# Nanobody substitutions at an interface with Hfq

The target is the bacterial RNA-binding protein Hfq: MSKQMVNVQDQFLNRIRRERIRVTIDLVSGSRGEGMVTSFDNFCLILNDGYTSHLIYKHAVSMISPQGDGTGGLKNFGVESGFETSS

The starting nanobody, numbered sequentially along its chain, is: QVQLVESGGGLVQAGASLRLSCAASGSLSGIEILQMGWYRQAPGKQRELVAAISASLGYTNYADSVKGRFTISRDRAKNMVYLQMNSLKPEDTAVYYCNFLLERGGDEYDSWGQGTQVTVSS

The predicted pose of the binder on its target:
């Protein structure tokens, strides 16, 4: 099995990074950040809000949500990423 | 080498509308378009983002100063991006540049148009 085939987290993060999609990040602490994910590795991501870059540990993240309206790609991420494509 | 061609600029009165268009031409073999956008530069100021749209997913991002007045859109099949500019103000006067964020072989880079002048008189 390819290590890429089971990593939904990497697929999601790479897509929002590559296409420069602005996101809201909710932390498990209840804090919230907004900005662009500019890089990430297995443990951390960098969120740039236009003024400061923040190092955020992935284990502190509750949810990452794209901002704005899209054409449904990230709303149907599993469908576009090779899951069921009928809709 | 991707080349961007802008059109639609001009001189208009405050409150008017303009529609900018930008087309990519040249070879796109091995190139993925990641984002398309419009930037502007007024005399004596730095180039600033106006609007961007993610190429495949269509998520949009607007500068606060244009939100609600400008609408970015794209035609994926034709590799075109548009900017509908409504309720134009004198402060929108600038050279508007088309931008494509591209990827080839894992390397990301920007391509820019030559710019089109938009002038809004009061």
């Amino acid at each position: 099995m390819s290590k890429q085939m089971v990593n939904v987290q990497d697929q999601f993060l790479n897509r929002i990074r590559r296409e420069r999609i602005r996101v809201t990040i909710d932390l498990v602490s209840g804090s919230r950040g907004e900005g662009m994910v500019t890089s990430f590795d297995n443990f951390c991501l960098i969120l740039n809000d236009g003024y400061t870059s923040h190092l955020i540990y992935k284990h502190a993240v509750s949810m990452i949500s794209p901002q704005g309206d899209g054409t449904g790609g990230l709303k149907n991420f599993g469908v576009e990423s090779g899951f069921e494509t009928s809709s | 080498q991707v080349q961007l061609v802008e059109s639609g600029g001009g001189l208009v009165q405050a409150g008017a509308s303009l529609r900018l268009s930008c087309a990519a031409s040249g070879s796109l073999s091995g190139i993925e378009i990641l984002q398309m956008g419009w930037y502007r530069q007024a005399p004596g100021k730095q180039r600033e983002l106006v609007a961007a749209i993610s190429a495949s997913l269509g998520y949009t991002n607007y500068a606060d100063s244009v939100k609600g007045r400008f609408t970015i859109s794209r035609d994926r099949a034709k590799n075109m991006v548009y900017l509908q500019m409504n309720s134009l103000k004198p402060e929108d006067t600038a050279v508007y540049y088309c931008n494509f964020l591209l990827e080839r072989g894992g390397d990301e880079y920007d391509s820019w148009g030559q710019g089109t002048q938009v002038t809004v008189s009061s």

All structures and binding outcomes described here are computed predictions rather than measurements.

## 1. Q35R+L57I

The first candidate, Q35R+L57I, has lower predicted affinity than the starting design and no reliable pose. In the starting nanobody, Gln35 of CDR1 rests against target Arg20. Leu57 of CDR2 lies among target Arg15, Glu19, Ile21, Gly73 and Leu74, its backbone hydrogen-bonding to Glu19 and Thr71. Arginine may be repelled by Arg20, while isoleucine, branched near the backbone, may distort the loop.

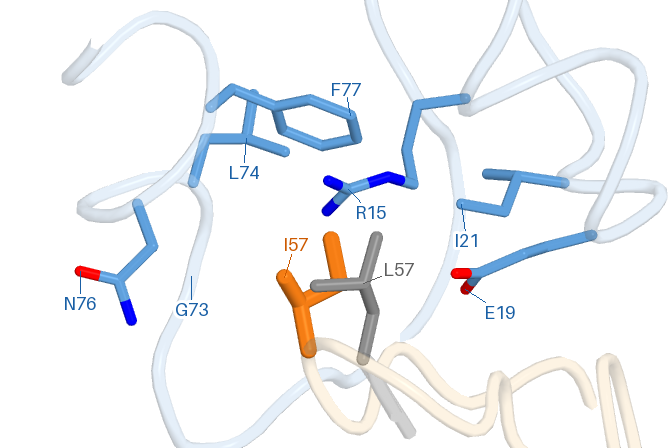
L57I near target Arg15, Glu19, Ile21 and Leu74, with the old side chain gray, the new one orange and target residues blue. Here and below, any dashes link polar atoms that lie close in one sampled model; the text counts only contacts that most of the models share.

## 2. E103I+E108Y

With E103I+E108Y, predicted affinity is far lower. Both CDR3 glutamates form salt bridges in the current lead, Glu103 with target Arg18 and Glu108 with target Arg17 and Arg20. The candidate cannot be placed with confidence, plausibly because uncharged side chains leave this basic patch poorly compensated.

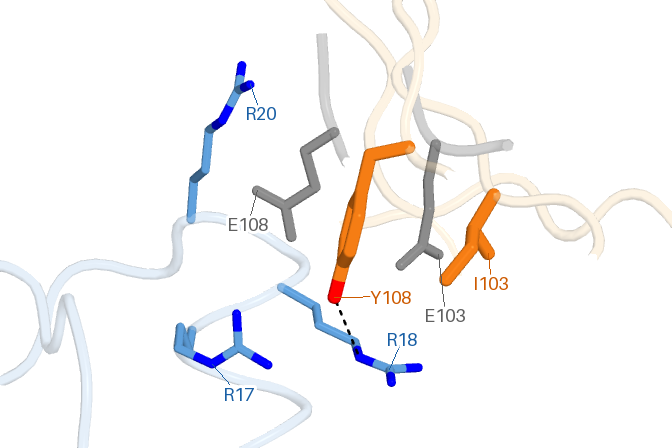
E103I and E108Y beside target Arg17, Arg18 and Arg20.

## 3. L34I+T60A

L34I+T60A gives lower predicted affinity. The binder's Leu34, in CDR1, packs against target Arg18, whereas Thr60 in CDR2 only grazes target Asp69. Isoleucine alters the shape of the first contact and alanine removes a hydroxyl near the second, but the candidate's pose is too uncertain to show which matters.

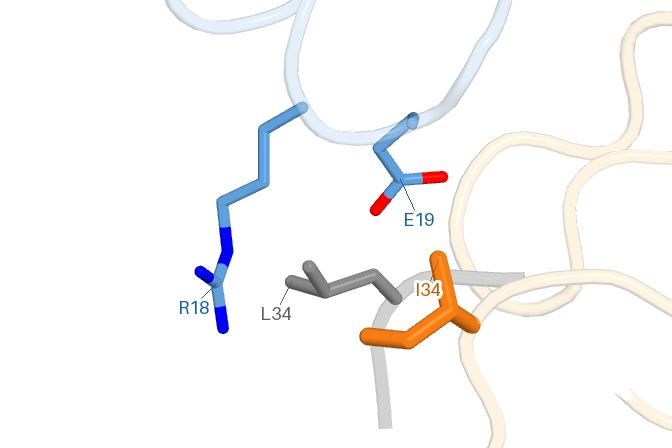
L34I beside target Arg18 and Glu19.

## 4. G58E+E108D

Predicted affinity is lower for G58E+E108D. In CDR2, Glu58 merely brushes target Asp69, Gly70 and Thr71, as glycine does. Asp108 retains the charge of glutamate but loses the salt bridges to target Arg17 and Arg20, probably for lack of reach. The binder's Asp110 pairs with Arg20 instead, without rescuing the candidate.

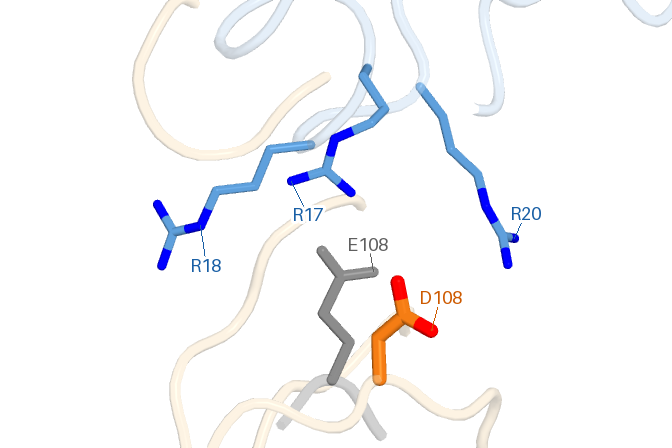
E108D beside target Arg17, Arg18 and Arg20.

## 5. Y59D

The single substitution Y59D leaves predicted affinity far lower. Tyr59 of CDR2 spreads across target Ile21, Pro66, Gly68, Asp69, Gly70 and Leu74, and no dependable pose emerges with aspartate. The likely cause is the loss of a broad ring from a largely nonpolar surface, perhaps compounded by placing a negative charge near Asp69.

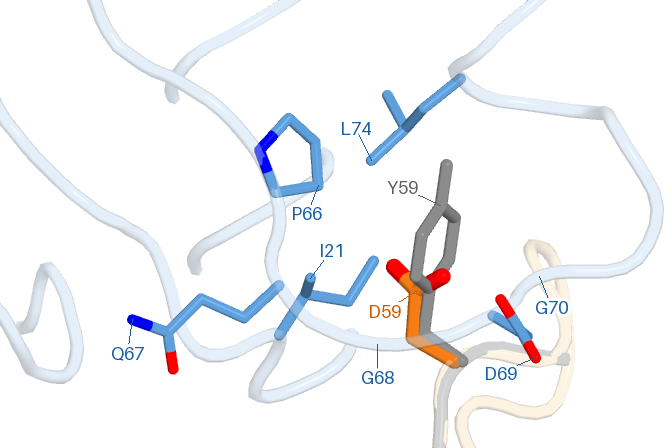
Y59D, superposed on the earlier pose, near target Ile21, Pro66 to Gly70 and Leu74.

## 6. Q35W+S54R

For Q35W+S54R, predicted affinity is far lower. The binder's Gln35 sits against target Arg20, while Ser54 of CDR2 hydrogen-bonds to target Glu19 and touches Ile21. Both replacements are much larger, so crowding is a reasonable inference, although the candidate's placement is unresolved.

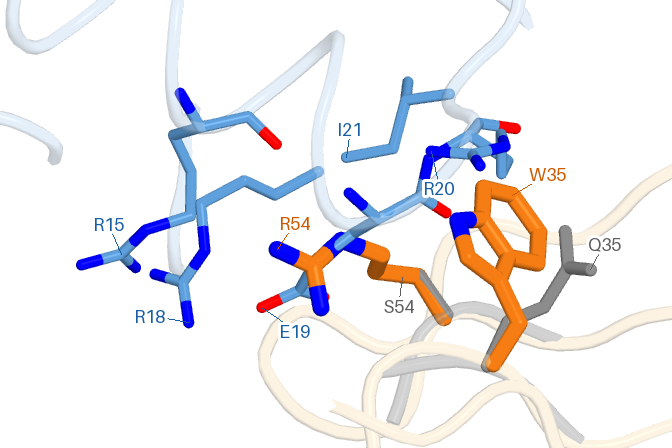
Q35W and S54R, superposed on the earlier pose, near target Arg15 and Arg18 to Ile21.

## 7. L57K+L101T

L57K+L101T has far lower predicted affinity. The binder's Leu57 offers a nonpolar surface to target Ile21 and Leu74, and Leu101 in CDR3 lies against target Arg20. Lysine may bring an unwelcome charge near target Arg15, and threonine offers less surface for packing. Without a credible pose, these effects cannot be separated.

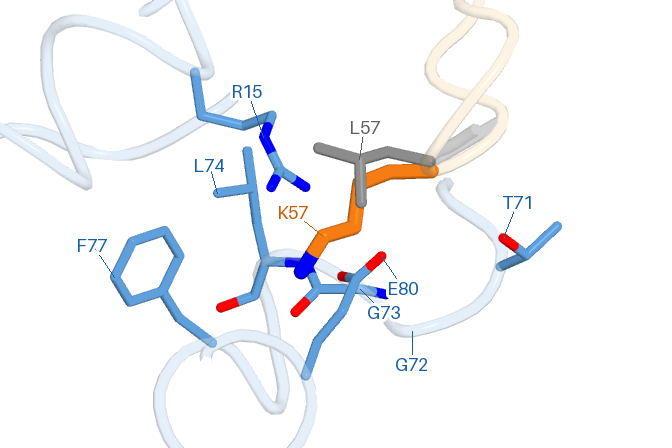
L57K, superposed on the earlier pose, near target Arg15, Thr71 to Leu74 and Phe77.

## 8. S54K+L57E

Predicted affinity is far lower with S54K+L57E. The binder's Ser54 and Leu57 both contact target Glu19 and Ile21, and the candidate has no well-defined pose. Lysine could in principle pair with Glu19, and glutamate with target Arg15, but the site may tolerate neither a long side chain at 54 nor a partly buried charge at 57.

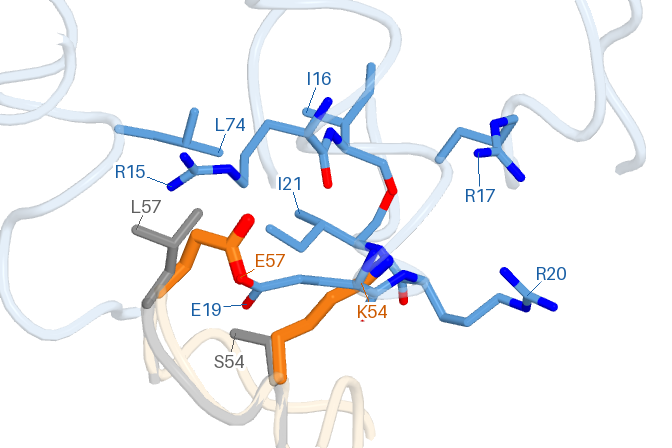
S54K and L57E, superposed on the earlier pose, near target Arg15, Glu19, Ile21 and Leu74.

## 9. L34H+L57Y

L34H+L57Y gives higher predicted affinity and becomes the current lead. The binder's His34 preserves the packing against target Arg18, adds a hydrogen bond to its backbone and reaches Glu19. Tyr57 retains leucine's contacts with target Arg15, Glu19, Ile21 and Leu74 and the backbone bonding to Thr71. It gives up Gly73 and the backbone bond to Glu19, which the binder's Ala55 now supplies.

Elsewhere, binder Asp110 gains a salt bridge to target Arg20, while binder Glu108 loses that partner and Glu32 loses Arg18. Rings combining flat surfaces with polar groups may suit this mixed site, but neither substitution can be credited individually.

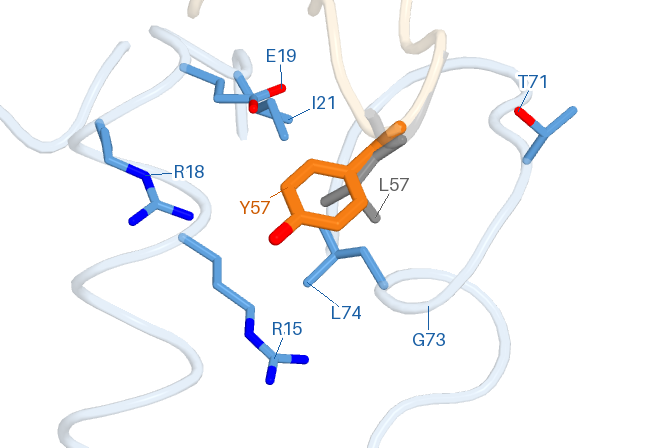
L57Y among target Arg15, Glu19, Ile21, Thr71 and Leu74.

## 10. Y57R+N61L

Against the new lead, Y57R+N61L shows far lower predicted affinity. Arginine displaces the binder's ring from beside target Arg15, Ile21 and Leu74, while leucine replaces CDR2's polar Asn61 against target Arg22. The pose is uncertain. A poor tolerance of charge at 57 would fit this result and the lysine and glutamate candidates, though each carries a second substitution.

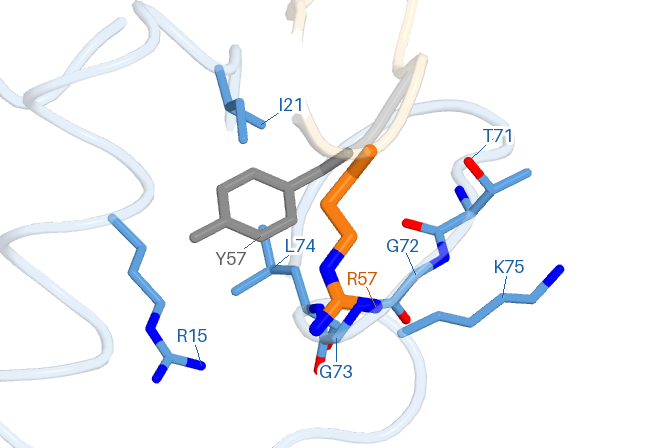
Y57R, superposed on the earlier pose, near target Arg15, Ile21 and Thr71 to Lys75.

## 11. S54R+Y59L

With S54R+Y59L, predicted affinity is far lower than that of the current lead. The binder's Ser54 fits against target Glu19 and Ile21, and Tyr59 covers Ile21 and the loop around Gly68. No trustworthy pose results. Arginine may again crowd position 54, and leucine, although hydrophobic, probably cannot reproduce the breadth of tyrosine.

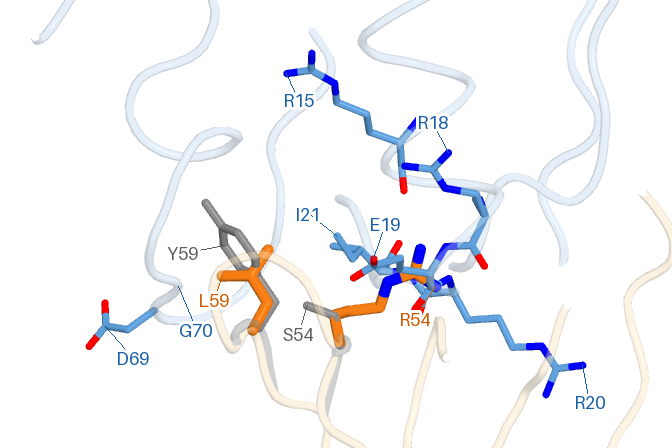
S54R and Y59L, superposed on the earlier pose, near target Glu19, Ile21, Asp69 and Gly70.

## 12. L101Y

L101Y yields higher predicted affinity and is carried forward alongside His34 and Tyr57. Like leucine, the binder's Tyr101 packs against target Arg20, while His34 loses its hydrogen bond to the target's Arg18 backbone. These contacts do not themselves explain the gain. An aromatic face can interact favorably with arginine's flat, charged end, which is one possible reason.

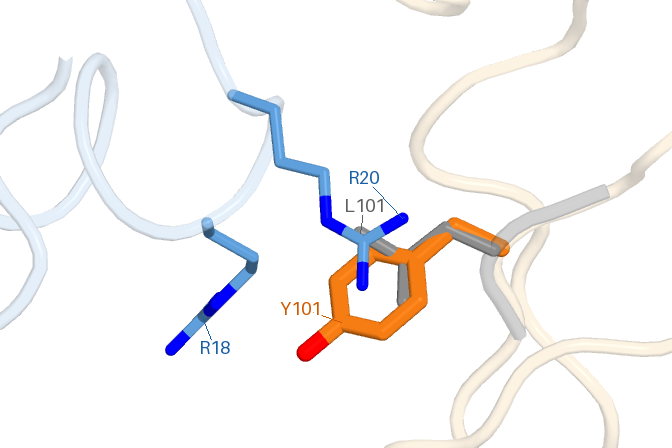
L101Y beside target Arg18 and Arg20.

## 13. G58Y+N61Q

Predicted affinity is far lower for G58Y+N61Q. The binder's Gly58 lightly touches target Asp69 to Thr71, but Tyr58 finds no stable partner. Gln61 hydrogen-bonds to the target's Arg20 backbone, where asparagine only skims Arg22 and Met36. Meanwhile, binder Tyr57 loses its backbone bond to target Thr71, and Tyr59 loses Gly68. Glycine may permit a loop shape that supports both neighbors, although neither replacement at 58 is tested alone.

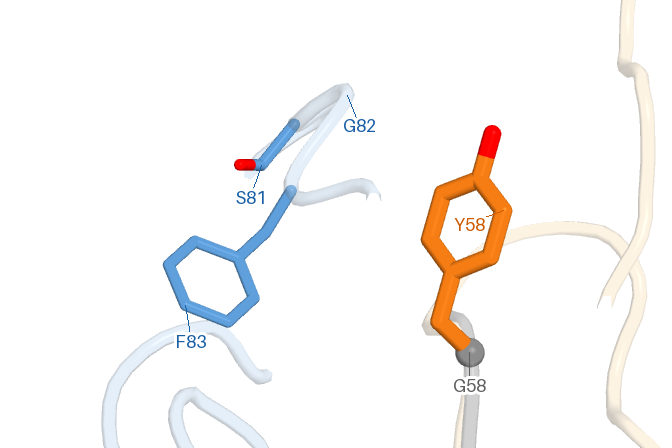
G58Y near target Ser81, Gly82 and Phe83, with the earlier binder superposed on the new pose.

## 14. Y59M

Y59M results in lower predicted affinity. The binder's Met59 keeps target Ile21 and Gly68 but relinquishes Pro66, Asp69, Gly70 and Leu74, and neighboring Tyr57 loses its backbone bond to target Thr71. The penalty is milder than with aspartate, suggesting that a hydrophobic chain recovers only part of the ring's contribution.

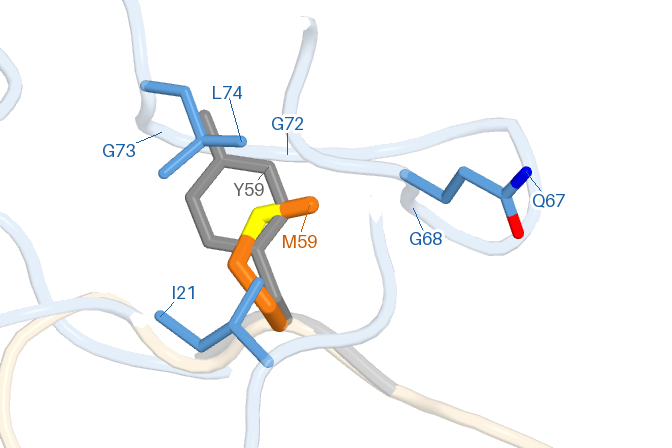
Y59M near target Ile21, Gly68 and Leu74, with the earlier binder superposed on the new pose.

## 15. S56N

With S56N, predicted affinity is essentially unchanged, and the current lead stands. Asn56 in CDR2 keeps serine's side-chain and backbone hydrogen bonds to target Glu19 and adds packing there, while binder Ser54 regains a hydrogen bond to the same glutamate. Either small polar residue appears adequate.

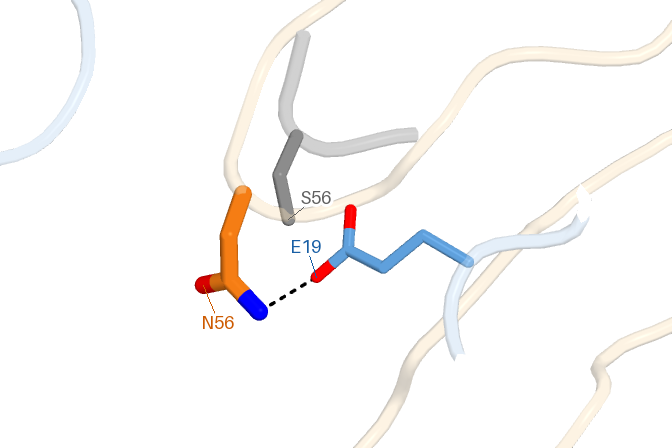
S56N beside target Glu19.

## 16. Q35S+S56N

Q35S+S56N has higher predicted affinity and becomes the current lead. The binder's Gln35, which by now hydrogen-bonds to the target's Arg20 backbone, gives way to a serine that packs against Glu19 and Arg20. Asn56 holds Glu19, touches target Lys75 and forms backbone bonds with Leu74 and Lys75.

In addition, binder Ser54 exchanges packing against Glu19 for a hydrogen bond, and His34 loses its Glu19 contact. Tyr57 gains Lys75 while losing its backbone bond to Thr71, and framework Leu49 meets target Met36. Since S56N alone is neutral, the gain appears to require Ser35, either independently or with Asn56. A smaller side chain may let the partners settle closer.

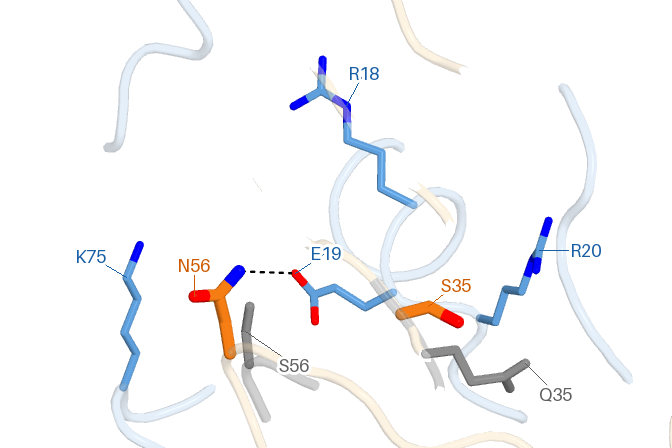
Q35S and S56N near target Arg18, Glu19, Arg20 and Lys75.

## What the predictions favor against Hfq

The best design carries L34H+Q35S+S56N+L57Y+L101Y. Its predicted affinity is far higher than that of the starting nanobody, and its interface is modelled with moderate confidence.

Final sequence: QVQLVESGGGLVQAGASLRLSCAASGSLSGIEIHSMGWYRQAPGKQRELVAAISANYGYTNYADSVKGRFTISRDRAKNMVYLQMNSLKPEDTAVYYCNFYLERGGDEYDSWGQGTQVTVSS

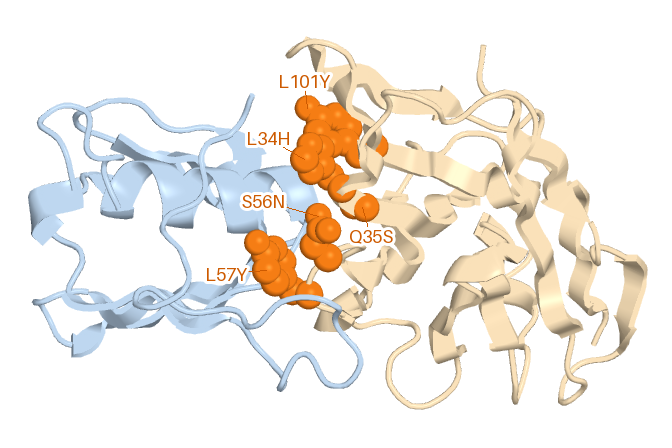
The final complex, with Hfq pale blue, the nanobody pale orange and side chains that differ from the start as orange spheres.

The predictions favor acidic and aromatic partners for the target's Arg17, Arg18 and Arg20. In the final binder, Glu108 pairs with Arg17 and Arg18, and Asp110 with Arg20. Tyr101 lies against Arg18 and Arg20, His34 against Arg18, and Tyr39 and Asn99 hydrogen-bond to Arg20. Around target Glu19, small polar residues are favored: serine at binder positions 35 and 54, and asparagine at 56.

Broad, uncharged rings are preferred at binder positions 57 and 59, with glycine between them. Tyr57 hydrogen-bonds to target Arg15 and reaches Lys75 to Phe77, while Tyr59 covers Ile21, Pro66 to Gly70 and Phe77. The clearest evidence supports tyrosine at 59 and 101, where single substitutions isolate the effect.

The predictions argue against replacing Tyr59. More tentatively, because these changes occur in pairs, they also disfavor bulky residues at 35 and 54, charge at 57, replacement of Gly58, and shortening or neutralizing Glu108.